# A minibinder against a Bacteroidales acyl-CoA thioesterase

The starting design is a 76-residue helical minibinder that lays its first and third helices against strands and loops of an acyl-CoA thioesterase from a Bacteroidales bacterium. All structures and binding outcomes here come from computation, not measurement.

Target: MTNPKPHEFFHSIPIQIRFNDIDKLEHVNNSVYQQFYDLGKVDYFDLVLGEHMDWNVEGLVIASISIEFLISIQLHDKIEVRSKVYEIGNKSLKMKQEIFNLTTGTVASTSKSVMVNYSNSQMKTLPIPDKWRERISAYEKDLSF

Starting binder: MELSKDMTLDELESLFAEALRAGDDERAIEVLEFAADNFHSEEDKIQIRFHVAVARERIPPERFGGVLERLEERLR

Predicted starting complex, target first:
């Protein structure tokens, strides 16, 4: 693996486009883009944190998300979601993501989200655990947290 | 208990959780408004805005009119 440039994505997953994702014009419906980004988030944190979250104890919850729809995606396009944590606060972190279209060689969509560490049982936000901070910092080699 | 400017955001969060468990929707909103009035950092706004979303999920929207929407605007 070569040394990446700053703010490069190290995480990606392929996304299987389903027939139900497609509108009648044969384009991926904008309403499903968040679902693709959510699959990227789950895979990112499973891989990077090495454990599954238990929201009764603590887990990351999306507090906000913005999505830009740049270029439509067609049923037979090969796409991947790329994910990167670019900021870690005390109780929150910020993730940027993109959907890259491998068939066309273009970025079809971008997204930014804020996630908060939260315990359902305590009904409280919690600091990002030092272990999670350390693992994310090790994974995102081009950033300092 | 009476809300005080000496309270931390974590203490206000605990009072908010208490109010929600008790079904005291007016108290829960009062705590959020107090937090928004007194805590202004980006990190604090993220925490408060998150709890506004919790209130929106737990409390029927017809019971608050536009209060939660106004809080969200203040916290952008």
């Amino acid at each position: 693996m070569t040394n990446p440039k700053p703010h490069e994505f190290f995480h990606s997953i392929p996304i299987q486009i389903r027939f139900n994702d497609i509108d009648k014009l044969e384009h991926v419906n904008n309403s499903v883009y968040q679902q693709f980004y959510d699959l990227g988030k789950v895979d990112y944190f499973d891989l990077v944190l090495g454990e599954h979250m238990d929201w009764n104890v603590e887990g990351l919850v999306i507090a906000s998300i913005s999505i830009e729809f740049l270029i439509s995606i067609q049923l037979h396009d090969k796409i991947e979601v790329r994910s990167k944590v670019y900021e870690i606060g005390n109780k929150s972190l910020k993730m940027k993501q993109e959907i890259f279209n491998l068939t066309t060689g273009t970025v079809a969509s971008t997204s930014k989200s804020v996630m908060v560490n939260y315990s359902n049982s305590q009904m409280k936000t919690l600091p990002i655990p030092d272990k999670w901070r350390e693992r994310i910092s090790a994974y995102e080699k081009d950033l300092s947290f | 208990m009476e809300l005080s400017k000496d309270m931390t955001l974590d203490e206000l969060e605990s009072l908010f959780a208490e109010a929600l468990r008790a079904g005291d929707d007016e108290r829960a909103i009062e705590v959020l408004e107090f937090a928004a009035d007194n805590f202004h950092s980006e990190e604090d706004k993220i925490q408060i805005r998150f709890h506004v979303a919790v209130a929106r999920e737990r409390i029927p929207p017809e019971r608050f009119g536009g209060v939660l929407e106004r809080l969200e605007e203040r916290l952008r």

On the binder's helix 1, Asp10 and Glu13 form salt bridges with target Lys91, while Leu20 and Arg21 meet target Met123 and Gln122, respectively. On helix 3, Glu42 pairs with target Lys94, Glu43 binds the target's Asn90–Lys91 backbone, and Ile46 and Phe50 cover hydrophobic strand residues.

Each step makes replacements in the incumbent, the best binder so far, and is judged against it.

## Step 1: Ala17→Glu + Leu20→Ala + Glu43→Pro

Does this trio compromise recognition of the target?

Prediction: Yes, recognition is compromised. Glu17 gains hydrogen bonds to target Thr125, but Ala20 only grazes target Met123, and Pro43 gives up the bonds to the target's Asn90–Lys91 backbone. The binder shifts, and these losses may outweigh the gain.

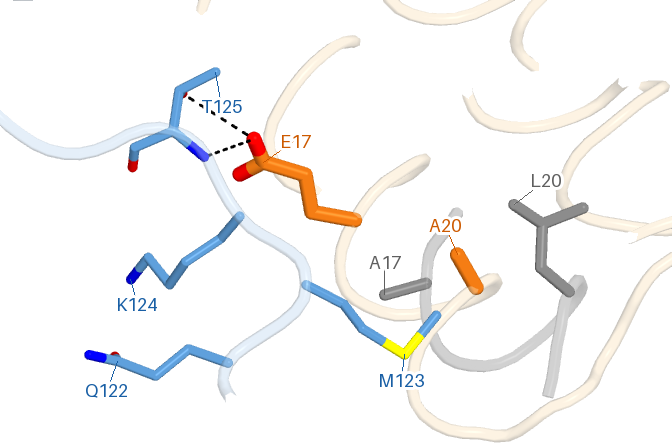
Ala17→Glu + Leu20→Ala near target Met123, Lys124 and Thr125, with old side chains gray, new ones orange and target residues blue. Each close-up shows one of several predicted models, with close polar atoms joined by dashes; some don't hold up in repeat predictions, and the text doesn't count them.

## Step 2: Glu42→Asp + Ile46→Gln

Would this pair hurt the binder's grip on the target?

Prediction: Yes, it would weaken binding greatly. The shorter Asp42 loses the salt bridge to target Lys94. Gln46 still lies against target Val114, but sets a polar amide on a hydrophobic surface. Either could be responsible.

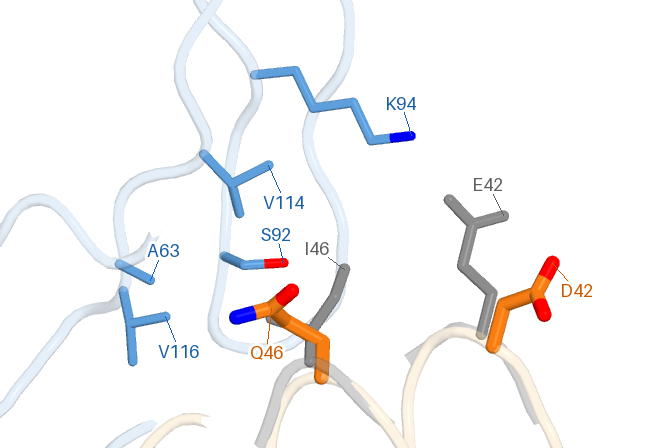
Glu42→Asp + Ile46→Gln near target Lys94 and Val114.

## Step 3: Glu13→Lys + Ile46→Val + Phe50→Met

Is this variant going to bind the target worse?

Prediction: Yes, far worse, with no reliable placement on the target. Lys13 reverses a charge that pairs with target Lys91 in the incumbent, so repulsion is plausible. The other replacements alter the hydrophobic cover over target Val114 and Val116.

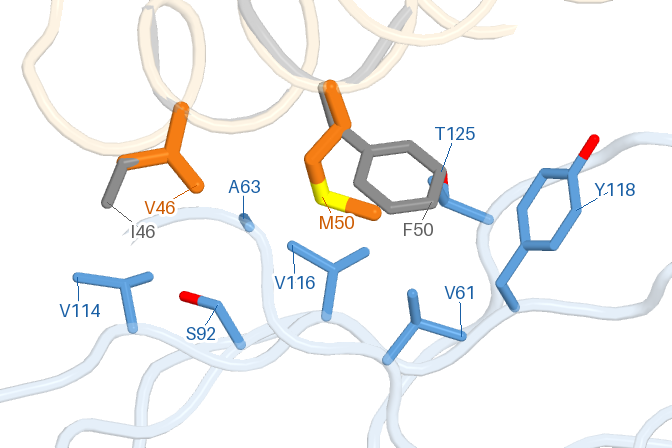
Ile46→Val + Phe50→Met, overlaid on the incumbent's pose, near target Val114, Val116 and Tyr118.

## Step 4: Phe50→Val + Arg58→Val

Does this pair compromise recognition of the target?

Prediction: No, recognition is about the same, and the incumbent stays. Val50 loses target Val61 and Ala63 but keeps Val116, Tyr118 and Thr125, while Val58 leaves target Met123. The retained hydrophobic packing may be enough.

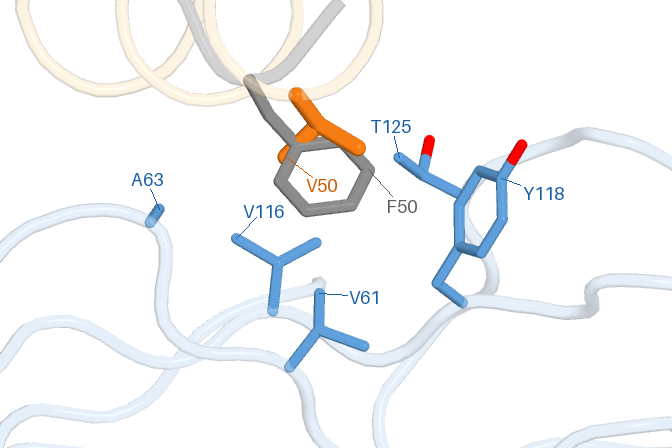
Phe50→Val near target Val61, Ala63, Val116 and Tyr118.

## Step 5: Met1→Pro + Asp6→Glu + Arg58→Tyr

Would this trio hurt the binder's grip on the target?

Prediction: No, it would improve it, and all three carry forward. Binder loop positions 1 and 6 make no lasting target contact before or after. Tyr58 rests on target Met123, as arginine does, and binder Ala17 now joins it. An aromatic ring may suit methionine better, though its contribution is not isolated.

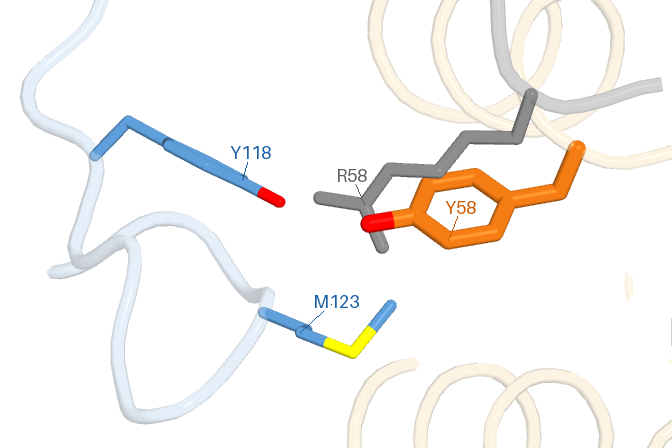
Arg58→Tyr beside target Tyr118 and Met123.

## Step 6: Arg21→Leu + Ile46→Gln

Is this variant going to bind the target worse?

Prediction: Yes, much worse, and its position is uncertain. Leucine cannot supply Arg21's hydrogen bonds to the backbone of target Ser121 and Gln122. Gln46 again replaces a hydrophobic partner of target Val114.

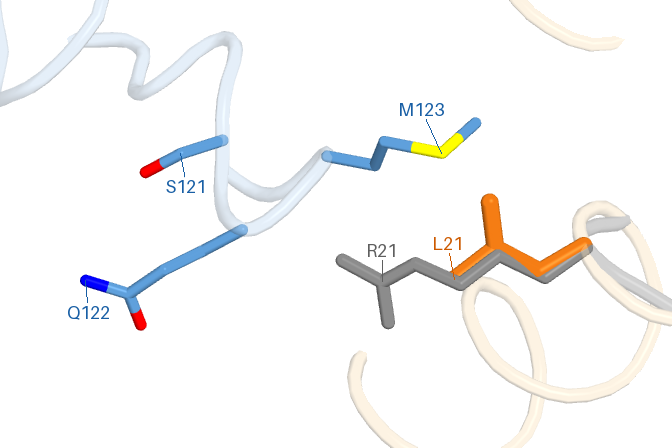
Arg21→Leu, overlaid on the incumbent's pose, near target Ser121, Gln122 and Met123.

## Step 7: Ser14→Thr + Lys45→Arg

Does this pair compromise recognition of the target?

Prediction: No, recognition improves, and this becomes the incumbent. Thr14 preserves serine's hydrogen bond to target Lys124, while position 45 stays off the target. Binder Asp10 and Glu13 add contacts with that lysine, so helix 1 may sit better, but neither replacement can claim sole credit.

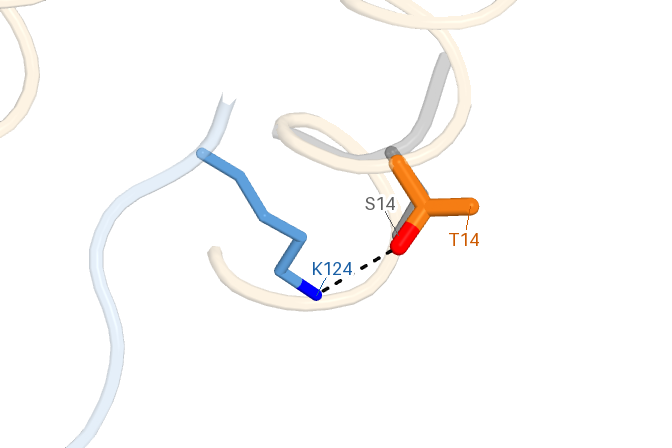
Ser14→Thr beside target Lys124.

## Step 8: Ile46→Ser + His51→Met

Would this pair hurt the binder's grip on the target?

Prediction: Yes, it would weaken binding sharply. Small, polar Ser46 hardly reaches target Val114, and Met51 loses histidine's contact with target Thr125. Uncovering the valine is a plausible cost.

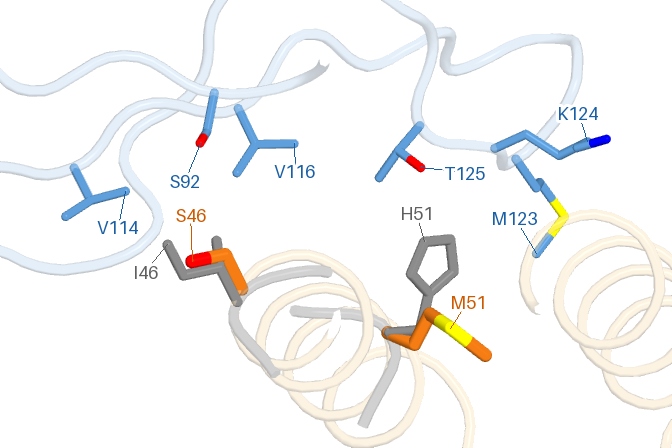
Ile46→Ser + His51→Met near target Val114 and Thr125.

## Step 9: Leu20→Lys + Arg21→Lys + Glu42→Asp

Is this variant going to bind the target worse?

Prediction: Yes, far worse. All three positions disengage, giving up packing on target Met123, backbone bonds to target Ser121 and Gln122, and the salt bridge to target Lys94. Preserving charge at 21 and 42 does not preserve their contacts.

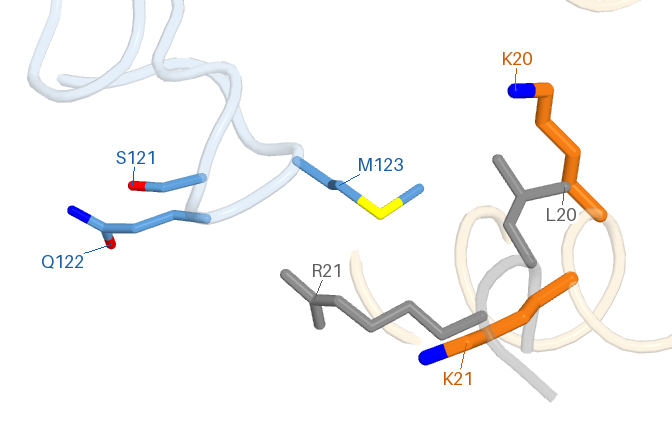
Leu20→Lys + Arg21→Lys near target Ser121, Gln122 and Met123.

## Step 10: Ala17→Leu

Does Ala17→Leu compromise recognition of the target?

Prediction: Yes, recognition is severely compromised. Alanine nestles against target Met123, whereas leucine meets target Lys124, which loses its bonds to binder Asp10 and Thr14. The space probably suits only a small side chain.

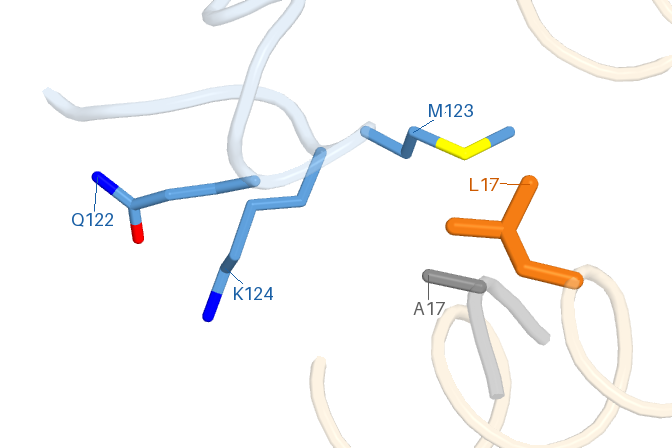
Ala17→Leu near target Met123 and Lys124.

## Step 11: Glu42→Trp + Tyr58→Leu

Would this pair hurt the binder's grip on the target?

Prediction: Yes, it would weaken binding greatly. Trp42 lies on target Glu87 and Lys94, removing a like-charge encounter with the former but also the salt bridge with the latter. Leu58 only brushes target Met123. Since Val58 is tolerated in step 4, the lost bridge seems the likelier cause.

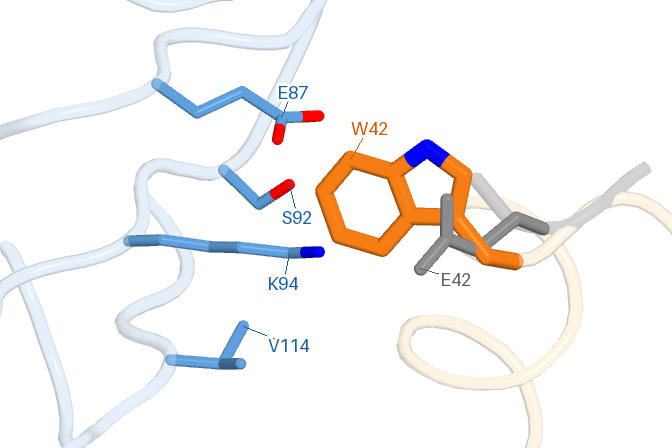
Glu42→Trp beside target Glu87 and Lys94.

## Step 12: Leu20→Phe + Arg21→Ala + Glu43→Gln

Is this variant going to bind the target worse?

Prediction: Yes, much worse. Phe20 keeps contact with target Met123, but Ala21 drops arginine's backbone bonds. Gln43 merely skims target Gly89 and Asn90, losing glutamate's hydrogen bonds to target Lys91 and Ser92. Two polar anchors vanish together, which may explain the decline.

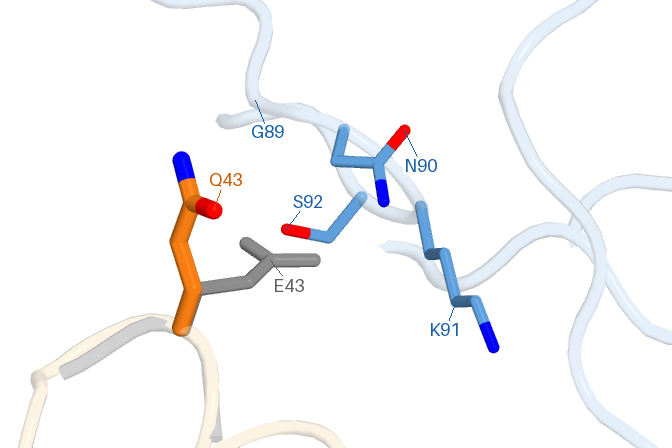
Glu43→Gln near target Gly89, Asn90, Lys91 and Ser92.

## Step 13: Asp10→Glu + Arg21→Met + Tyr58→Gln

Does this trio compromise recognition of the target?

Prediction: Yes, recognition is badly compromised. Glu10 loses the salt bridges to target Lys91 and Lys124. Met21 rests on target Met123 without arginine's hydrogen bonds, and Gln58 scarcely reaches that methionine. Any of these could contribute.

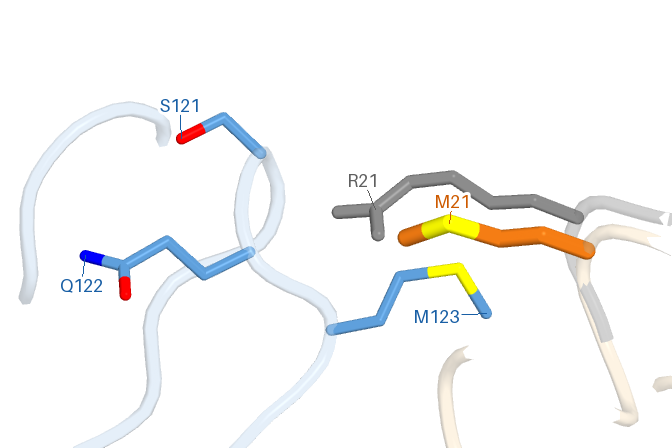
Arg21→Met near target Ser121, Gln122 and Met123.

## Step 14: His51→Ser

Would the His51→Ser variant hurt the binder's grip on the target?

Prediction: No, binding should hold steady, and the incumbent stays. Ser51 loses contact with target Thr125, while binder Glu13 gains bonds there. Histidine seems dispensable, pointing to Ser46 as the likelier cause in step 8. Binder Asp10 also releases target Lys124, so that loss alone need not be costly.

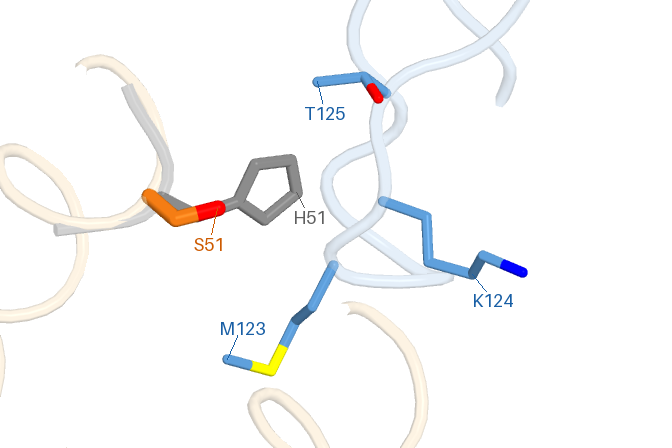
His51→Ser near target Lys124 and Thr125.

## Step 15: Gln47→Leu

Is the Gln47→Leu variant going to bind the target worse?

Prediction: No, better, and it becomes the incumbent. Leucine gives up a hydrogen bond to target Thr125 but still packs against target Lys91 and Thr125, and newly reaches target Val116. Binder Glu13 now hydrogen-bonds to the threonine. Extending the hydrophobic patch probably accounts for the gain.

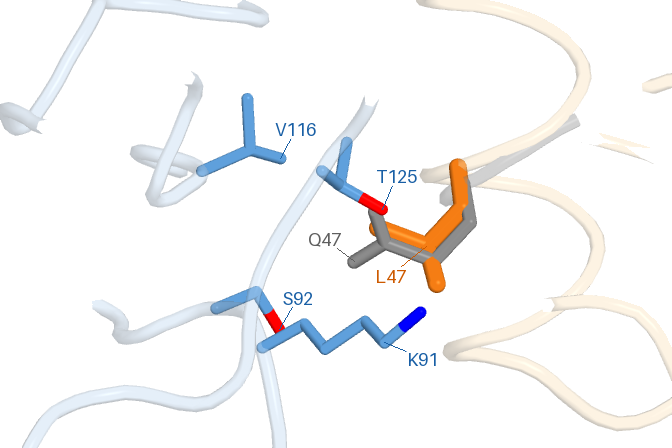
Gln47→Leu among target Lys91, Val116 and Thr125.

## Step 16: Glu13→Met + Ala17→Val + Phe50→Tyr

Does this trio compromise recognition of the target?

Prediction: Yes, recognition suffers greatly. Met13 loses the salt bridge to target Lys91 and hydrogen bonds to target Thr125. Val17 and Tyr50 keep their predecessors' partners, so position 13 is the clearest suspect, though added bulk at 17 or a hydroxyl at 50 could contribute.

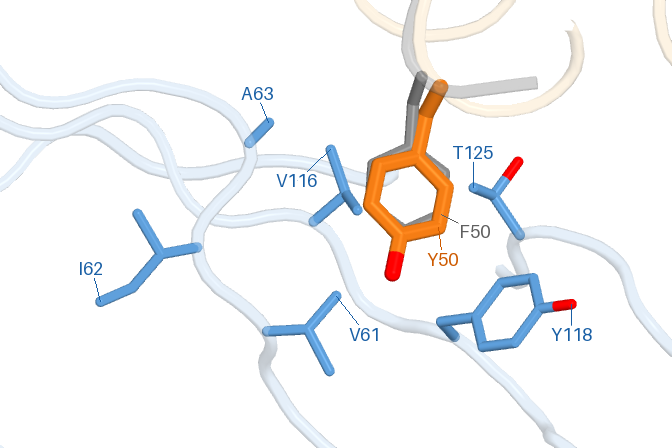
Phe50→Tyr near target Val61, Ala63, Val116 and Tyr118.

## Step 17: Glu43→Gly

Would the Glu43→Gly variant hurt the binder's grip on the target?

Prediction: Yes, it would weaken binding sharply. Glutamate hydrogen-bonds to the backbone of target Asn90, Lys91 and Ser92, and to the serine's side chain. Glycine loses all of this and may also loosen the helix.

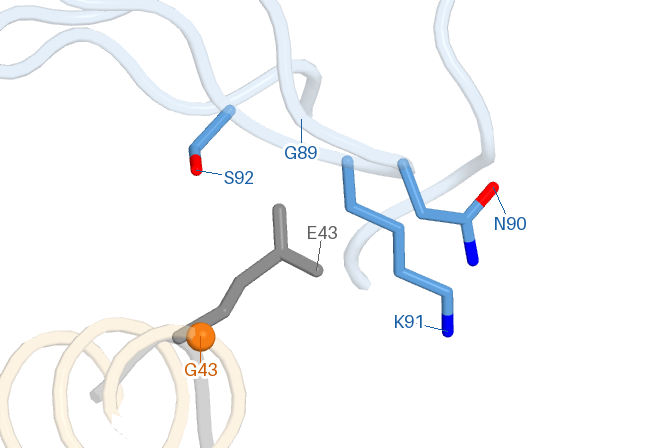
Glu43→Gly near target Asn90, Lys91 and Ser92.

## Step 18: Leu20→Lys + Arg21→Lys + Glu43→Met

Is this variant going to bind the target worse?

Prediction: Yes, far worse. Both lysines rest on target Met123, and Met43 lies against target Ser92 and Val114, but the hydrogen bonds from positions 21 and 43 disappear. Packing apparently cannot substitute for them.

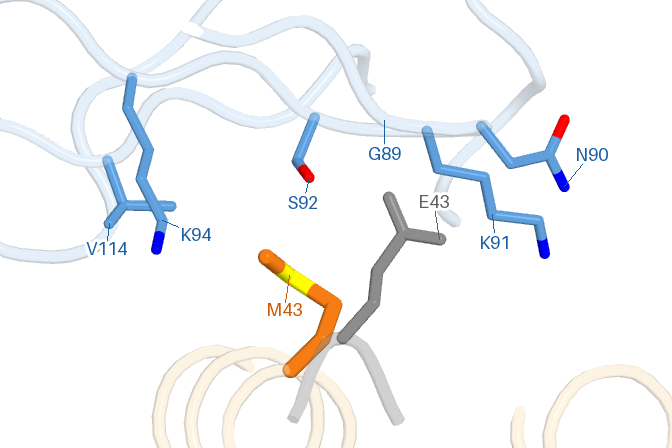
Glu43→Met near target Lys91, Ser92 and Val114.

## The resulting design

The best design comes from step 15 and carries Met1→Pro + Asp6→Glu + Ser14→Thr + Lys45→Arg + Gln47→Leu + Arg58→Tyr. It is predicted to bind far better than the start, with a confidently modelled interface.

Final binder: PELSKEMTLDELETLFAEALRAGDDERAIEVLEFAADNFHSEEDRILIRFHVAVAREYIPPERFGGVLERLEERLR

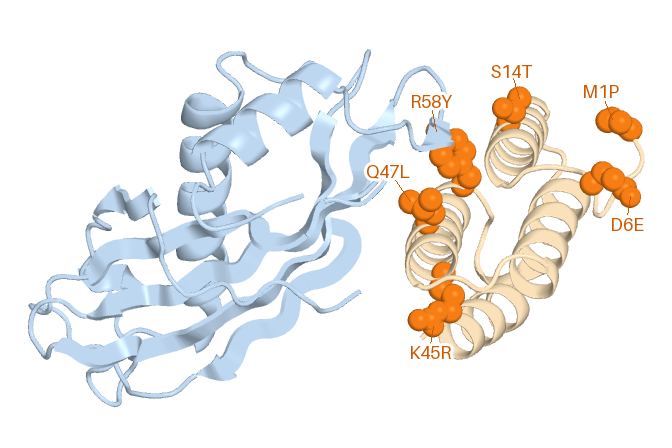
The final complex, with the target pale blue, the binder pale orange and side chains differing from the start as orange spheres.

## What this target wants

The predictions favor a hydrophobic center on the binder's helix 3: Ile46 on target Val114, Leu47 reaching target Val116, and Phe50 over target Val61, Ala63, Val116 and Tyr118. Around target Met123, they favor a small Ala17 with Leu20 and Tyr58. Binder position 51 tolerates serine, and 50 and 58 tolerate valine together.

Around that center they favor precise polar partners: Glu43 for the target's Asn90–Ser92 backbone, Arg21 for its Ser121–Gln122 backbone, Glu42 for its Lys94, and Asp10, Glu13 and Thr14 for its Lys91 and Lys124 region.

They disfavor enlarging binder position 17, shrinking 46 or making it polar, and replacing the charged anchors, even with similar residues. Only the preferences at 17, 43 and 47, and the tolerance at 51, rest on single replacements; the others are inferred from combinations.